# A minibinder at a histidine site on a trout ubiquitin transferase

A histidine stands at the start of a short helix in an RBR-type E3 ubiquitin transferase from rainbow trout (Oncorhynchus mykiss), offering both a ring to pack against and nitrogens for hydrogen bonding. Around it lie the loops and helices covered by a 64-residue, two-helix minibinder.

Target sequence, possibly one domain of the protein: MANNSSPDQGQSQGQGPIANSSPSQPLGQAGAVVASSTQPNVVVYCKLCLSEHPSAATSTLHTCDCVFCTPCLQQYVQLAIREGGGSPVTCPDMACQRTGVLLHSEIACFAPADQVELYQRLEFERGTVPFISISMLVR

Starting binder: QALKNLSKKEKLEELIAIIEIYFRYSSRAIKSAKSGEELKRILRRFRKNIREFKRAFEEILKMD

Folding the sequences together gives this model.
């Protein structure tokens, strides 16, 4: 009876941050190298604030490709830093199929420098940086 | 395991970011050491972590 095959569903409980199941990333183009001189007037729906935003005001998480408006993602990351004690910051979308994790460059992008320093110090003191983060990269 | 979807280059970039953070805070810990014994503990841990970084680097380079 060694079936531990359902780890991904336990995160989809609505226990806090609004989950976002944004549709596909707007990169459905066929790889054509378009000069893209036309400004996209594409809007993107953000599940965190339940509103549409111009794509220029949104950010895409690199590991899972989920998209949120940049202000909501900033608020989420700053809250996660304050409450998480240095643990990995995960995608706010409770339905995220890839169970996304924010890269260190992304955390630095979405929080002010003093909070990034707090996160990095807590992460170092917790011991997660050399062990947990590295094991996630090499699996 | 979202990190499995990263390319080799992206994994190396994240590993480098982790290493830079670790060096910064380790340097602060070394400068703050109050005794030779504390310094020895910090340096021993530092050497252990360097070996882990090397192993991770080698593992990522093997991925194709």
């Amino acid at each position: 009876m060694a079936n531990n095959s359902s780890p991904d569903q336990g995160q989809s409980q609505g226990q806090g941050p609004i989950a976002n199941s944004s549709p596909s990333q707007p990169l459905g183009q066929a790889g054509a190298v378009v000069a893209s001189s036309t400004q996209p007037n594409v809007v993107v729906y953000c599940k965190l604030c339940l509103s549409e935003h111009p794509s220029a005001a949104t950010s895409t998480l690199h590991t899972c490709d989920c998209v949120f408006c940049t202000p909501c993602l900033q608020q989420y990351v700053q809250l996660a830093i304050r409450e998480g004690g240095g643990s990995p910051v995960t995608c706010p979308d409770m339905a995220c199929q890839r169970t996304g994790v924010l890269l260190h460059s992304e955390i630095a992008c979405f929080a002010p420098a003093d909070q990034v320093e707090l996160y990095q110090r807590l992460e170092f003191e917790r011991g997660t940086v050399p062990f947990i983060s590295i094991s996630m990269l090499v699996r | 395991q979202a990190l499995k979807n990263l390319s080799k280059k992206e994994k190396l970039e994240e590993l480098i970011a982790i290493i830079e953070i670790y060096f910064r805070y380790s340097s602060r810990a070394i400068k703050s050491a109050k005794s030779g014994e504390e310094l020895k503990r910090i340096l021993r841990r530092f050497r252990k972590n360097i070996r882990e970084f090397k192993r991770a680097f080698e593992e990522i380079l093997k991925m194709d």

The histidine is the target's H104. The binder's first helix crosses it, flanked by the binder's N-terminal loop and second helix. All structures and outcomes here are computed, with each verdict resting on a predicted interface and not on an experiment. Each step makes substitutions in the best binder so far, called the parent.

## The N-terminal loop and first helix

The first step combines L3F and E14R. The binder's L3 rests against the target's T63, M136 and L137, while its E14 lies on L103, H104 and L137 and hydrogen-bonds to both the side chain and backbone of H104. The variant ranks far worse, and the model cannot place it reliably. Reversing the charge beside the histidine is a plausible cause, although the bulkier phenylalanine may contribute.

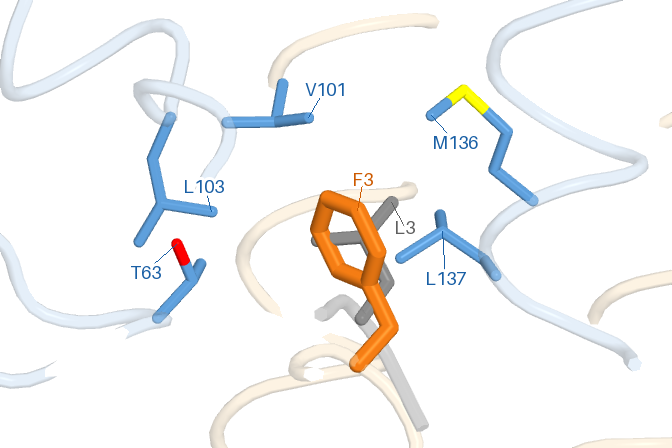
L3F laid onto the parent's pose near target T63, M136 and L137, with the old side chain gray, the new one orange and target residues blue. Dashes in these pictures mark polar contacts in a single prediction; the text counts only contacts that most of the models share.

L3H comes next, with E10I and S26R. Besides the same leucine, these replace a glutamate hydrogen-bonded to the target's H62 and a serine that grazes its F124. The predicted loss is large, again with no dependable pose. A polar ring among nonpolar groups, a missing hydrogen bond or a crowding arginine could each be responsible.

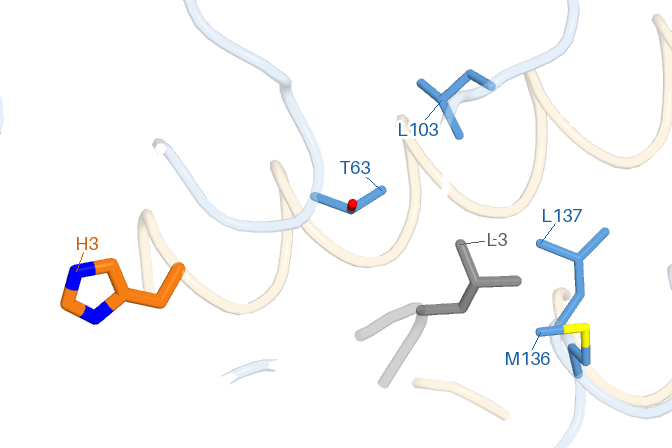
L3H laid onto the parent's pose beside target T63, L103, M136 and L137.

Q1N shortens the binder's first residue, which only brushes the target's R98 and R139. This design is predicted to bind better and becomes the parent. The asparagine lightly touches R98, T99 and M136, and the binder's L15 loses contact with L137. These changes offer no clear explanation for the gain.

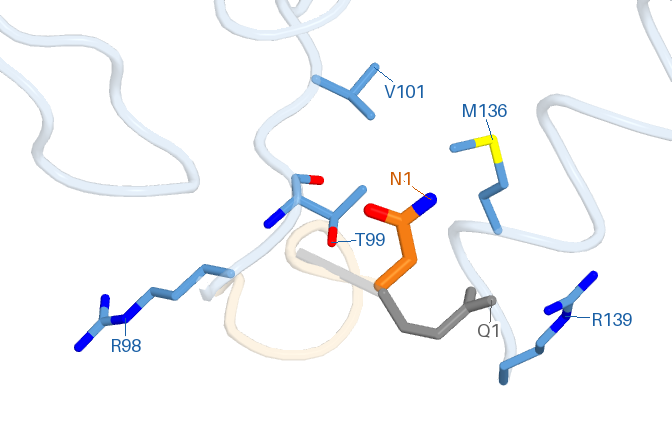
Q1N with target R98, T99, V101, M136 and R139.

L3A, I18V and Y25Q then reduce side-chain size together. On the target, L3 now touches M136 and L137, I18 touches H104 and S133, and Y25 lies along Q120, R121 and F124 while bonding to the E117 backbone. The result is a predicted gain, and all three are carried forward. A3 keeps M136, V18 meets H104 and P130, and Q25 preserves the tyrosine's packing while hydrogen-bonding to E117 itself. The binder's N5 gains hydrogen bonds to the target's D65 and R98, as those from binder A2 and E10 disappear. Smaller side chains may let the binder settle differently, but none can be credited alone.

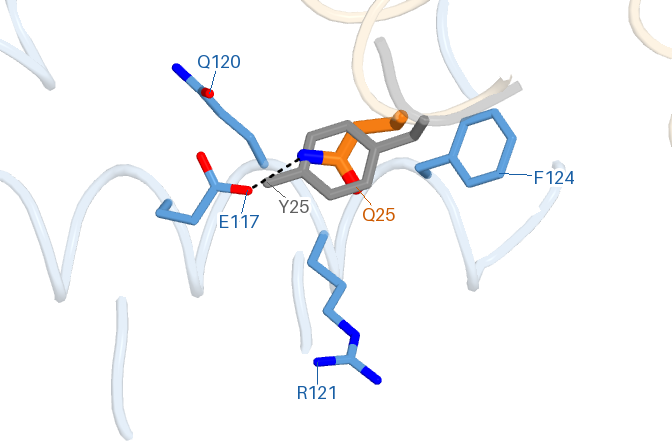
Y25Q with target E117, Q120, R121 and F124.

## The loop's contacts and the second helix

L6V is paired with E52L. The binder's L6 reaches the target's H62, T63 and L103, and E52, on the second helix, leans on F131. The pair ranks worse. V6 retains only H62, L52 just skims V129, and the binder's A3 leaves M136. Valine seems too short to fill the leucine's place, though the other substitution may share the cost.

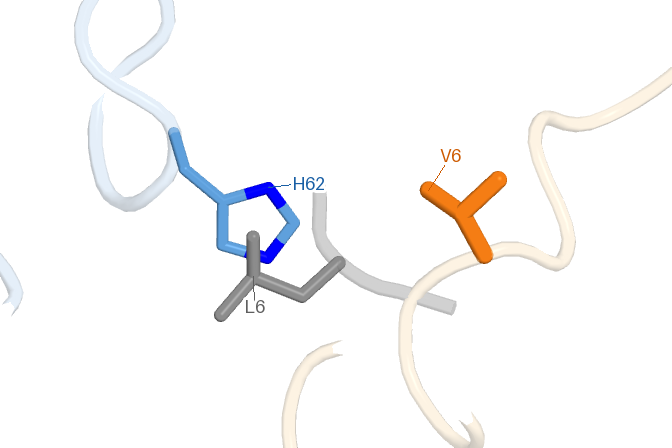
L6V beside target H62, with the old binder laid onto the new pose.

The following step makes N1Y, L6I and E14L, replacing a terminal residue in faint contact with the target's R98 and T99, the same L6, and the glutamate bonded to H104. Predicted binding falls sharply, and no trustworthy pose emerges. Leucine cannot make the glutamate's hydrogen bonds, a likely liability, but the other changes are not ruled out.

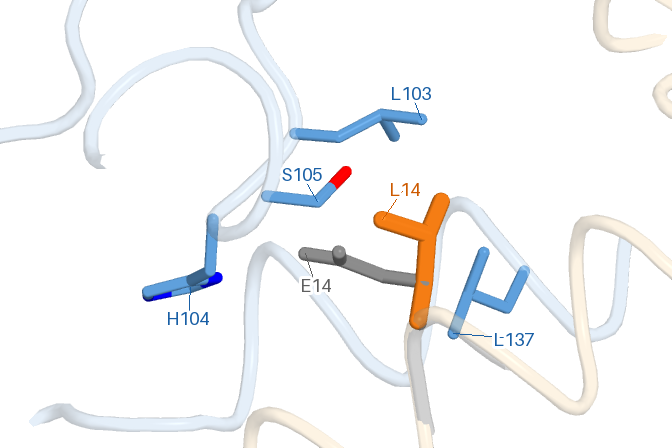
E14L laid onto the parent's pose near target L103, H104, S105 and L137.

R24V, K48R and E52M involve both helices. R24 forms a salt bridge with the target's E117 and a hydrogen bond with Q120, K48 has no lasting partner, and E52 touches F131. The ranking is about the same, so the parent stays. Neither V24 nor R48 holds a contact, while M52 packs against F131 and I134. The salt bridge is apparently dispensable here, unless the added packing offsets its loss.

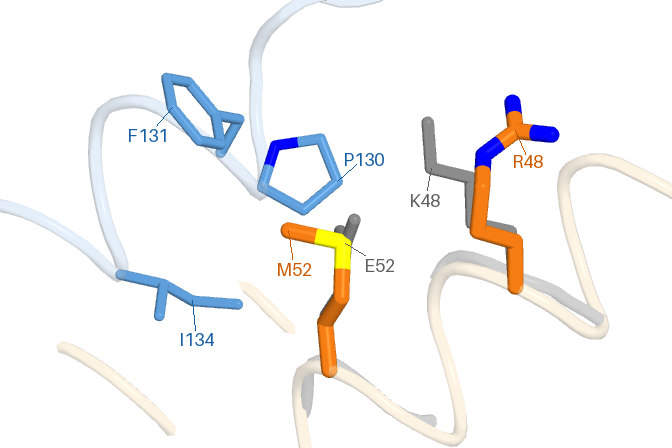
E52M and K48R with target P130, F131 and I134.

In the loop, A2P and K4E replace an alanine against the target's T63 and a lysine that grazes R139. The variant ranks better and is the new parent. P2 sits on the target's V101 and M136, the binder's A3 gains L137, and E4 has no steady contact. Proline may stiffen the loop while presenting a nonpolar ring to nonpolar partners. Removing a positive charge near R139 could also help.

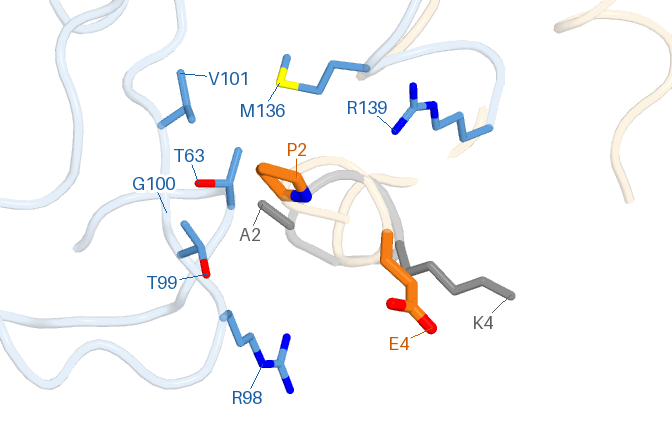
A2P and K4E with target T63, R98, V101, M136 and R139.

## The helices around target H104 and I134

K11Q, S26T and N49T alter residues that respectively lie on the target's L137, brush F124 and rest on P130. Predicted binding is essentially unchanged, and the parent is retained. The pose shifts: Q11 loses its contact, T26 still brushes F124, and T49 moves to V129. The binder's R45 gains the target's G127 while P2, A3 and E14 give up some packing, so the site seems to tolerate modest rearrangement.

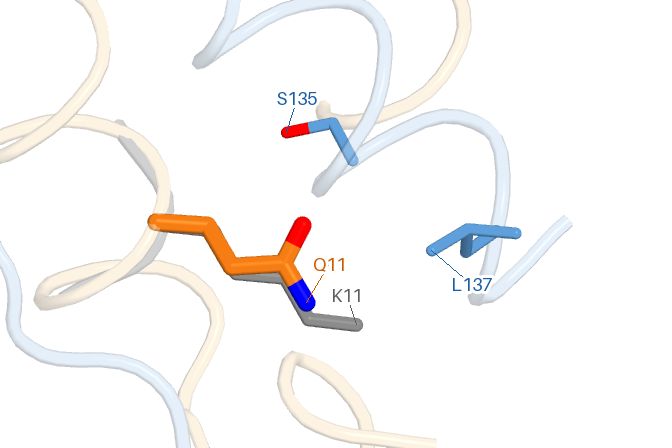
K11Q with target S135 and L137.

E52V is tested alone, at a glutamate that now only skims the target's F131 and I134. It ranks level with the parent and is not kept. Valine packs against I134, as the binder's L15 now does, while binder A56 loses that contact. Packing may simply be redistributed.

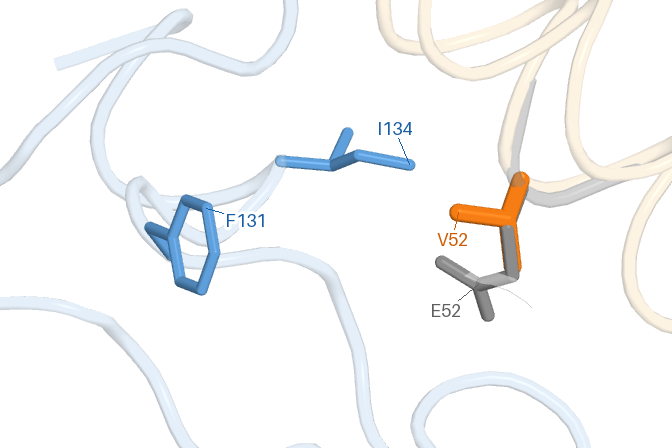
E52V with target F131 and I134.

E14S shortens the side chain that bonds to the target's H104 and lies across L103 and L137. The design is predicted to bind far worse. Serine keeps only L137, and the binder's V18 also loses H104. With no accompanying substitution, the loss belongs to position 14, where serine presumably cannot reach the histidine.

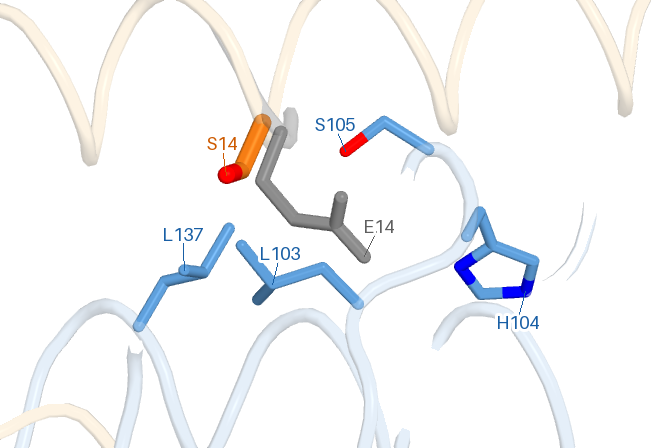
E14S with target L103, H104, S105 and L137.

E52M, on its own, replaces the glutamate lightly touching the target's F131 and I134. There is no appreciable predicted change, and the parent stands. Methionine packs against both residues, and the binder's N5 moves a hydrogen bond from the backbone of target H62 to that of T63. As with valine, nonpolar contact at this position appears to add little.

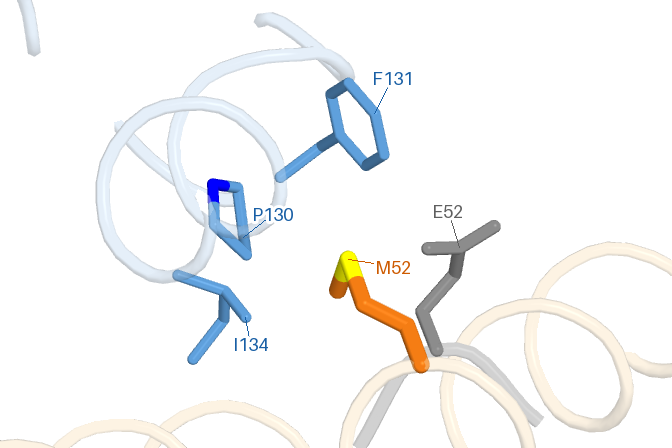
E52M with target P130, F131 and I134.

P2L, R28L and E52D follow. P2 sits on the target's V101 and M136, R28 lies against R121 and forms a salt bridge with E125, and E52 remains near F131 and I134. The combination ranks worse. L2 reaches T99, V101 and F131 but not M136, while L28 and D52 make only glancing contacts. The binder's A3 and E14 both lose L137, and its F53 loses I134. A loop loosened by the removal of proline could explain this, but the effects cannot be separated.

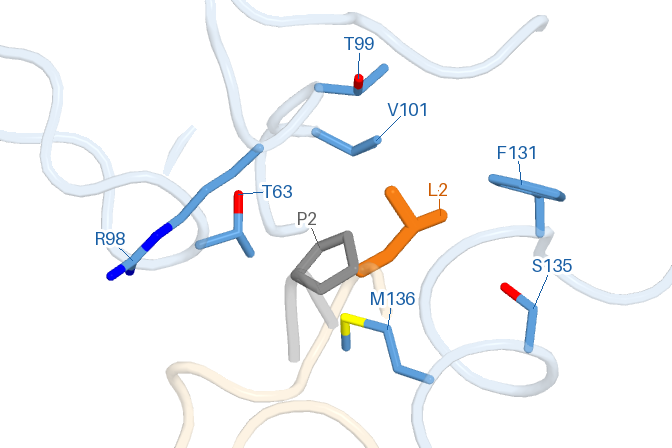
P2L with target T99, V101, F131 and M136.

E14Q swaps a carboxylate for an amide of nearly the same size, in the residue hydrogen-bonded to the target's H104. The predicted loss is large. Glutamine still covers L103 and L137 but no longer engages the histidine, and the binder's loop sheds some packing. Length alone is therefore insufficient. A charged carboxylate probably accepts hydrogen bonds from the ring and backbone more effectively, which also fits the results with serine, leucine and arginine.

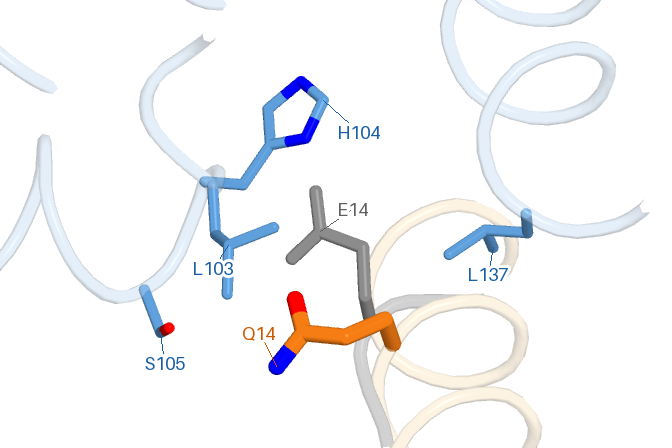
E14Q with target L103, H104, S105 and L137.

## The target helix bearing E117 and F124

R24F and S26G replace the arginine bonded to the target's E117 and Q120 and the serine grazing F124. This variant ranks far worse. F24 merely brushes E117, G26 stays in faint contact with F124, and the binder's A3, A56 and M63 lose packing. Because valine was tolerated at position 24, the missing salt bridge is an unlikely sole cause. The aromatic ring may suit this polar patch poorly, or glycine may weaken the helix.

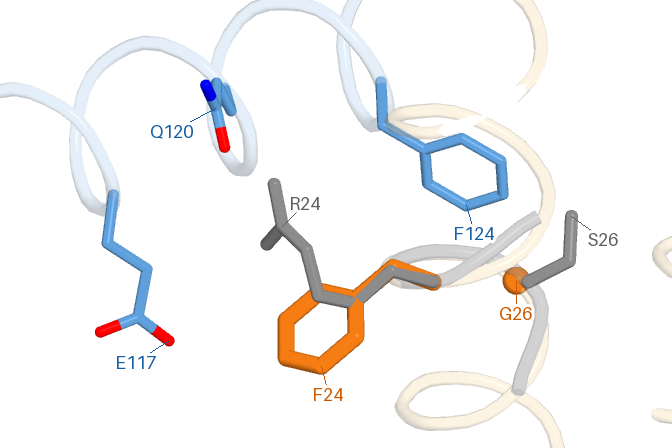
R24F and S26G with target E117, Q120 and F124.

Q25M joins S26T and N49T. Q25 bonds to the target's E117 and lies along Q120, R121 and F124, while S26 and N49 sit by F124 and P130. The ranking holds steady, leaving the parent in place. Methionine preserves the packing without the hydrogen bond, and both threonines keep their predecessors' partners. Fit seems to matter more than polarity at position 25.

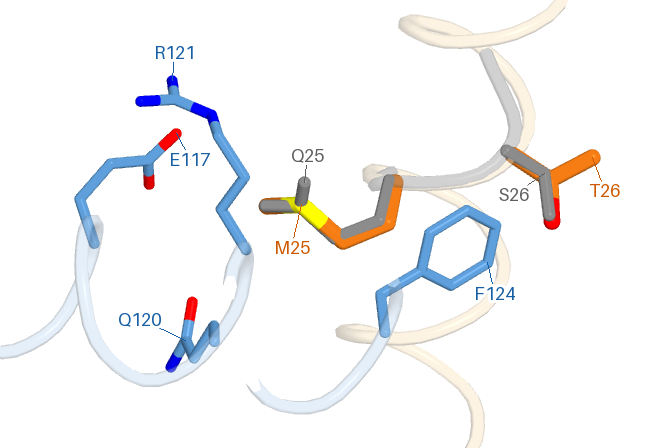
Q25M and S26T with target E117, Q120, R121 and F124.

I19E, Y22F and R28L change an isoleucine with no steady contact, a tyrosine on the target's F124 and P130, and the arginine paired with E125. The variant is predicted to bind better, and all three are kept. F22 adds V129 to its partners, E19 remains out of contact, and L28 only grazes E117. The binder's L15, V18 and I60 gain packing on the target's L137, S133 and V138 respectively. Shedding the hydroxyl may suit this nonpolar patch, although Y22F is never tested alone.

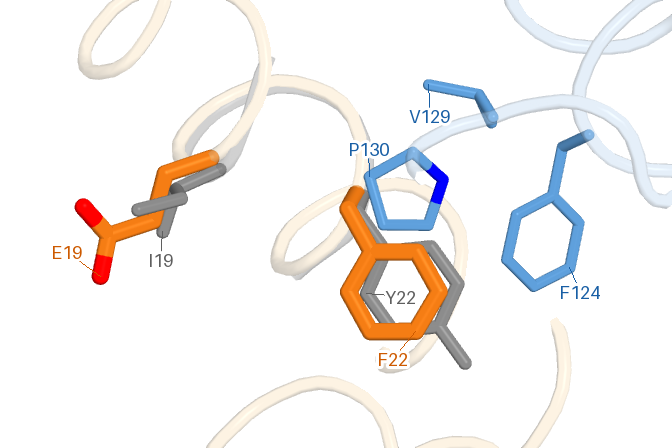
Y22F and I19E with target F124, V129 and P130.

## What the site favors

That design is the best overall. It carries Q1N, A2P, L3A, K4E, I18V, I19E, Y22F, Y25Q and R28L, has a confidently predicted interface, and ranks far above the start.

Final binder: NPAENLSKKEKLEELIAVEEIFFRQSSLAIKSAKSGEELKRILRRFRKNIREFKRAFEEILKMD

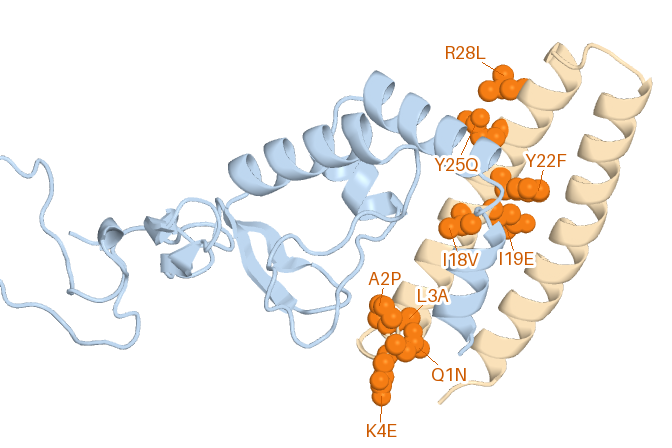
The whole final complex, with the target pale blue, the binder pale orange and side chains that differ from the start as orange spheres.

The predictions most clearly favor glutamate at binder position 14, bonded to the ring and backbone of the target's H104. Every variant lacking it ranks far worse, even with glutamine in its place.

Around that anchor they favor close nonpolar packing, though this evidence comes from combined substitutions. In the loop, the preferred pattern is proline at 2 against the target's V101 and M136, a small residue at 3, and leucine at 6 against H62, T63 and L103. On the first helix, it is valine at 18 beside H104, phenylalanine at 22 on F124, V129 and P130, and glutamine or methionine at 25. The binder's F53, A56, I60 and M63 cover the target's I134 and V138, but these positions are untested.

Extra hydrophobicity at position 52 brings no predicted gain, and good rankings are possible without the salt bridge from position 24 or from position 28. Besides any change to E14, the predictions argue against aromatic rings at 3, beta-branched residues at 6, and phenylalanine at 24 combined with glycine at 26.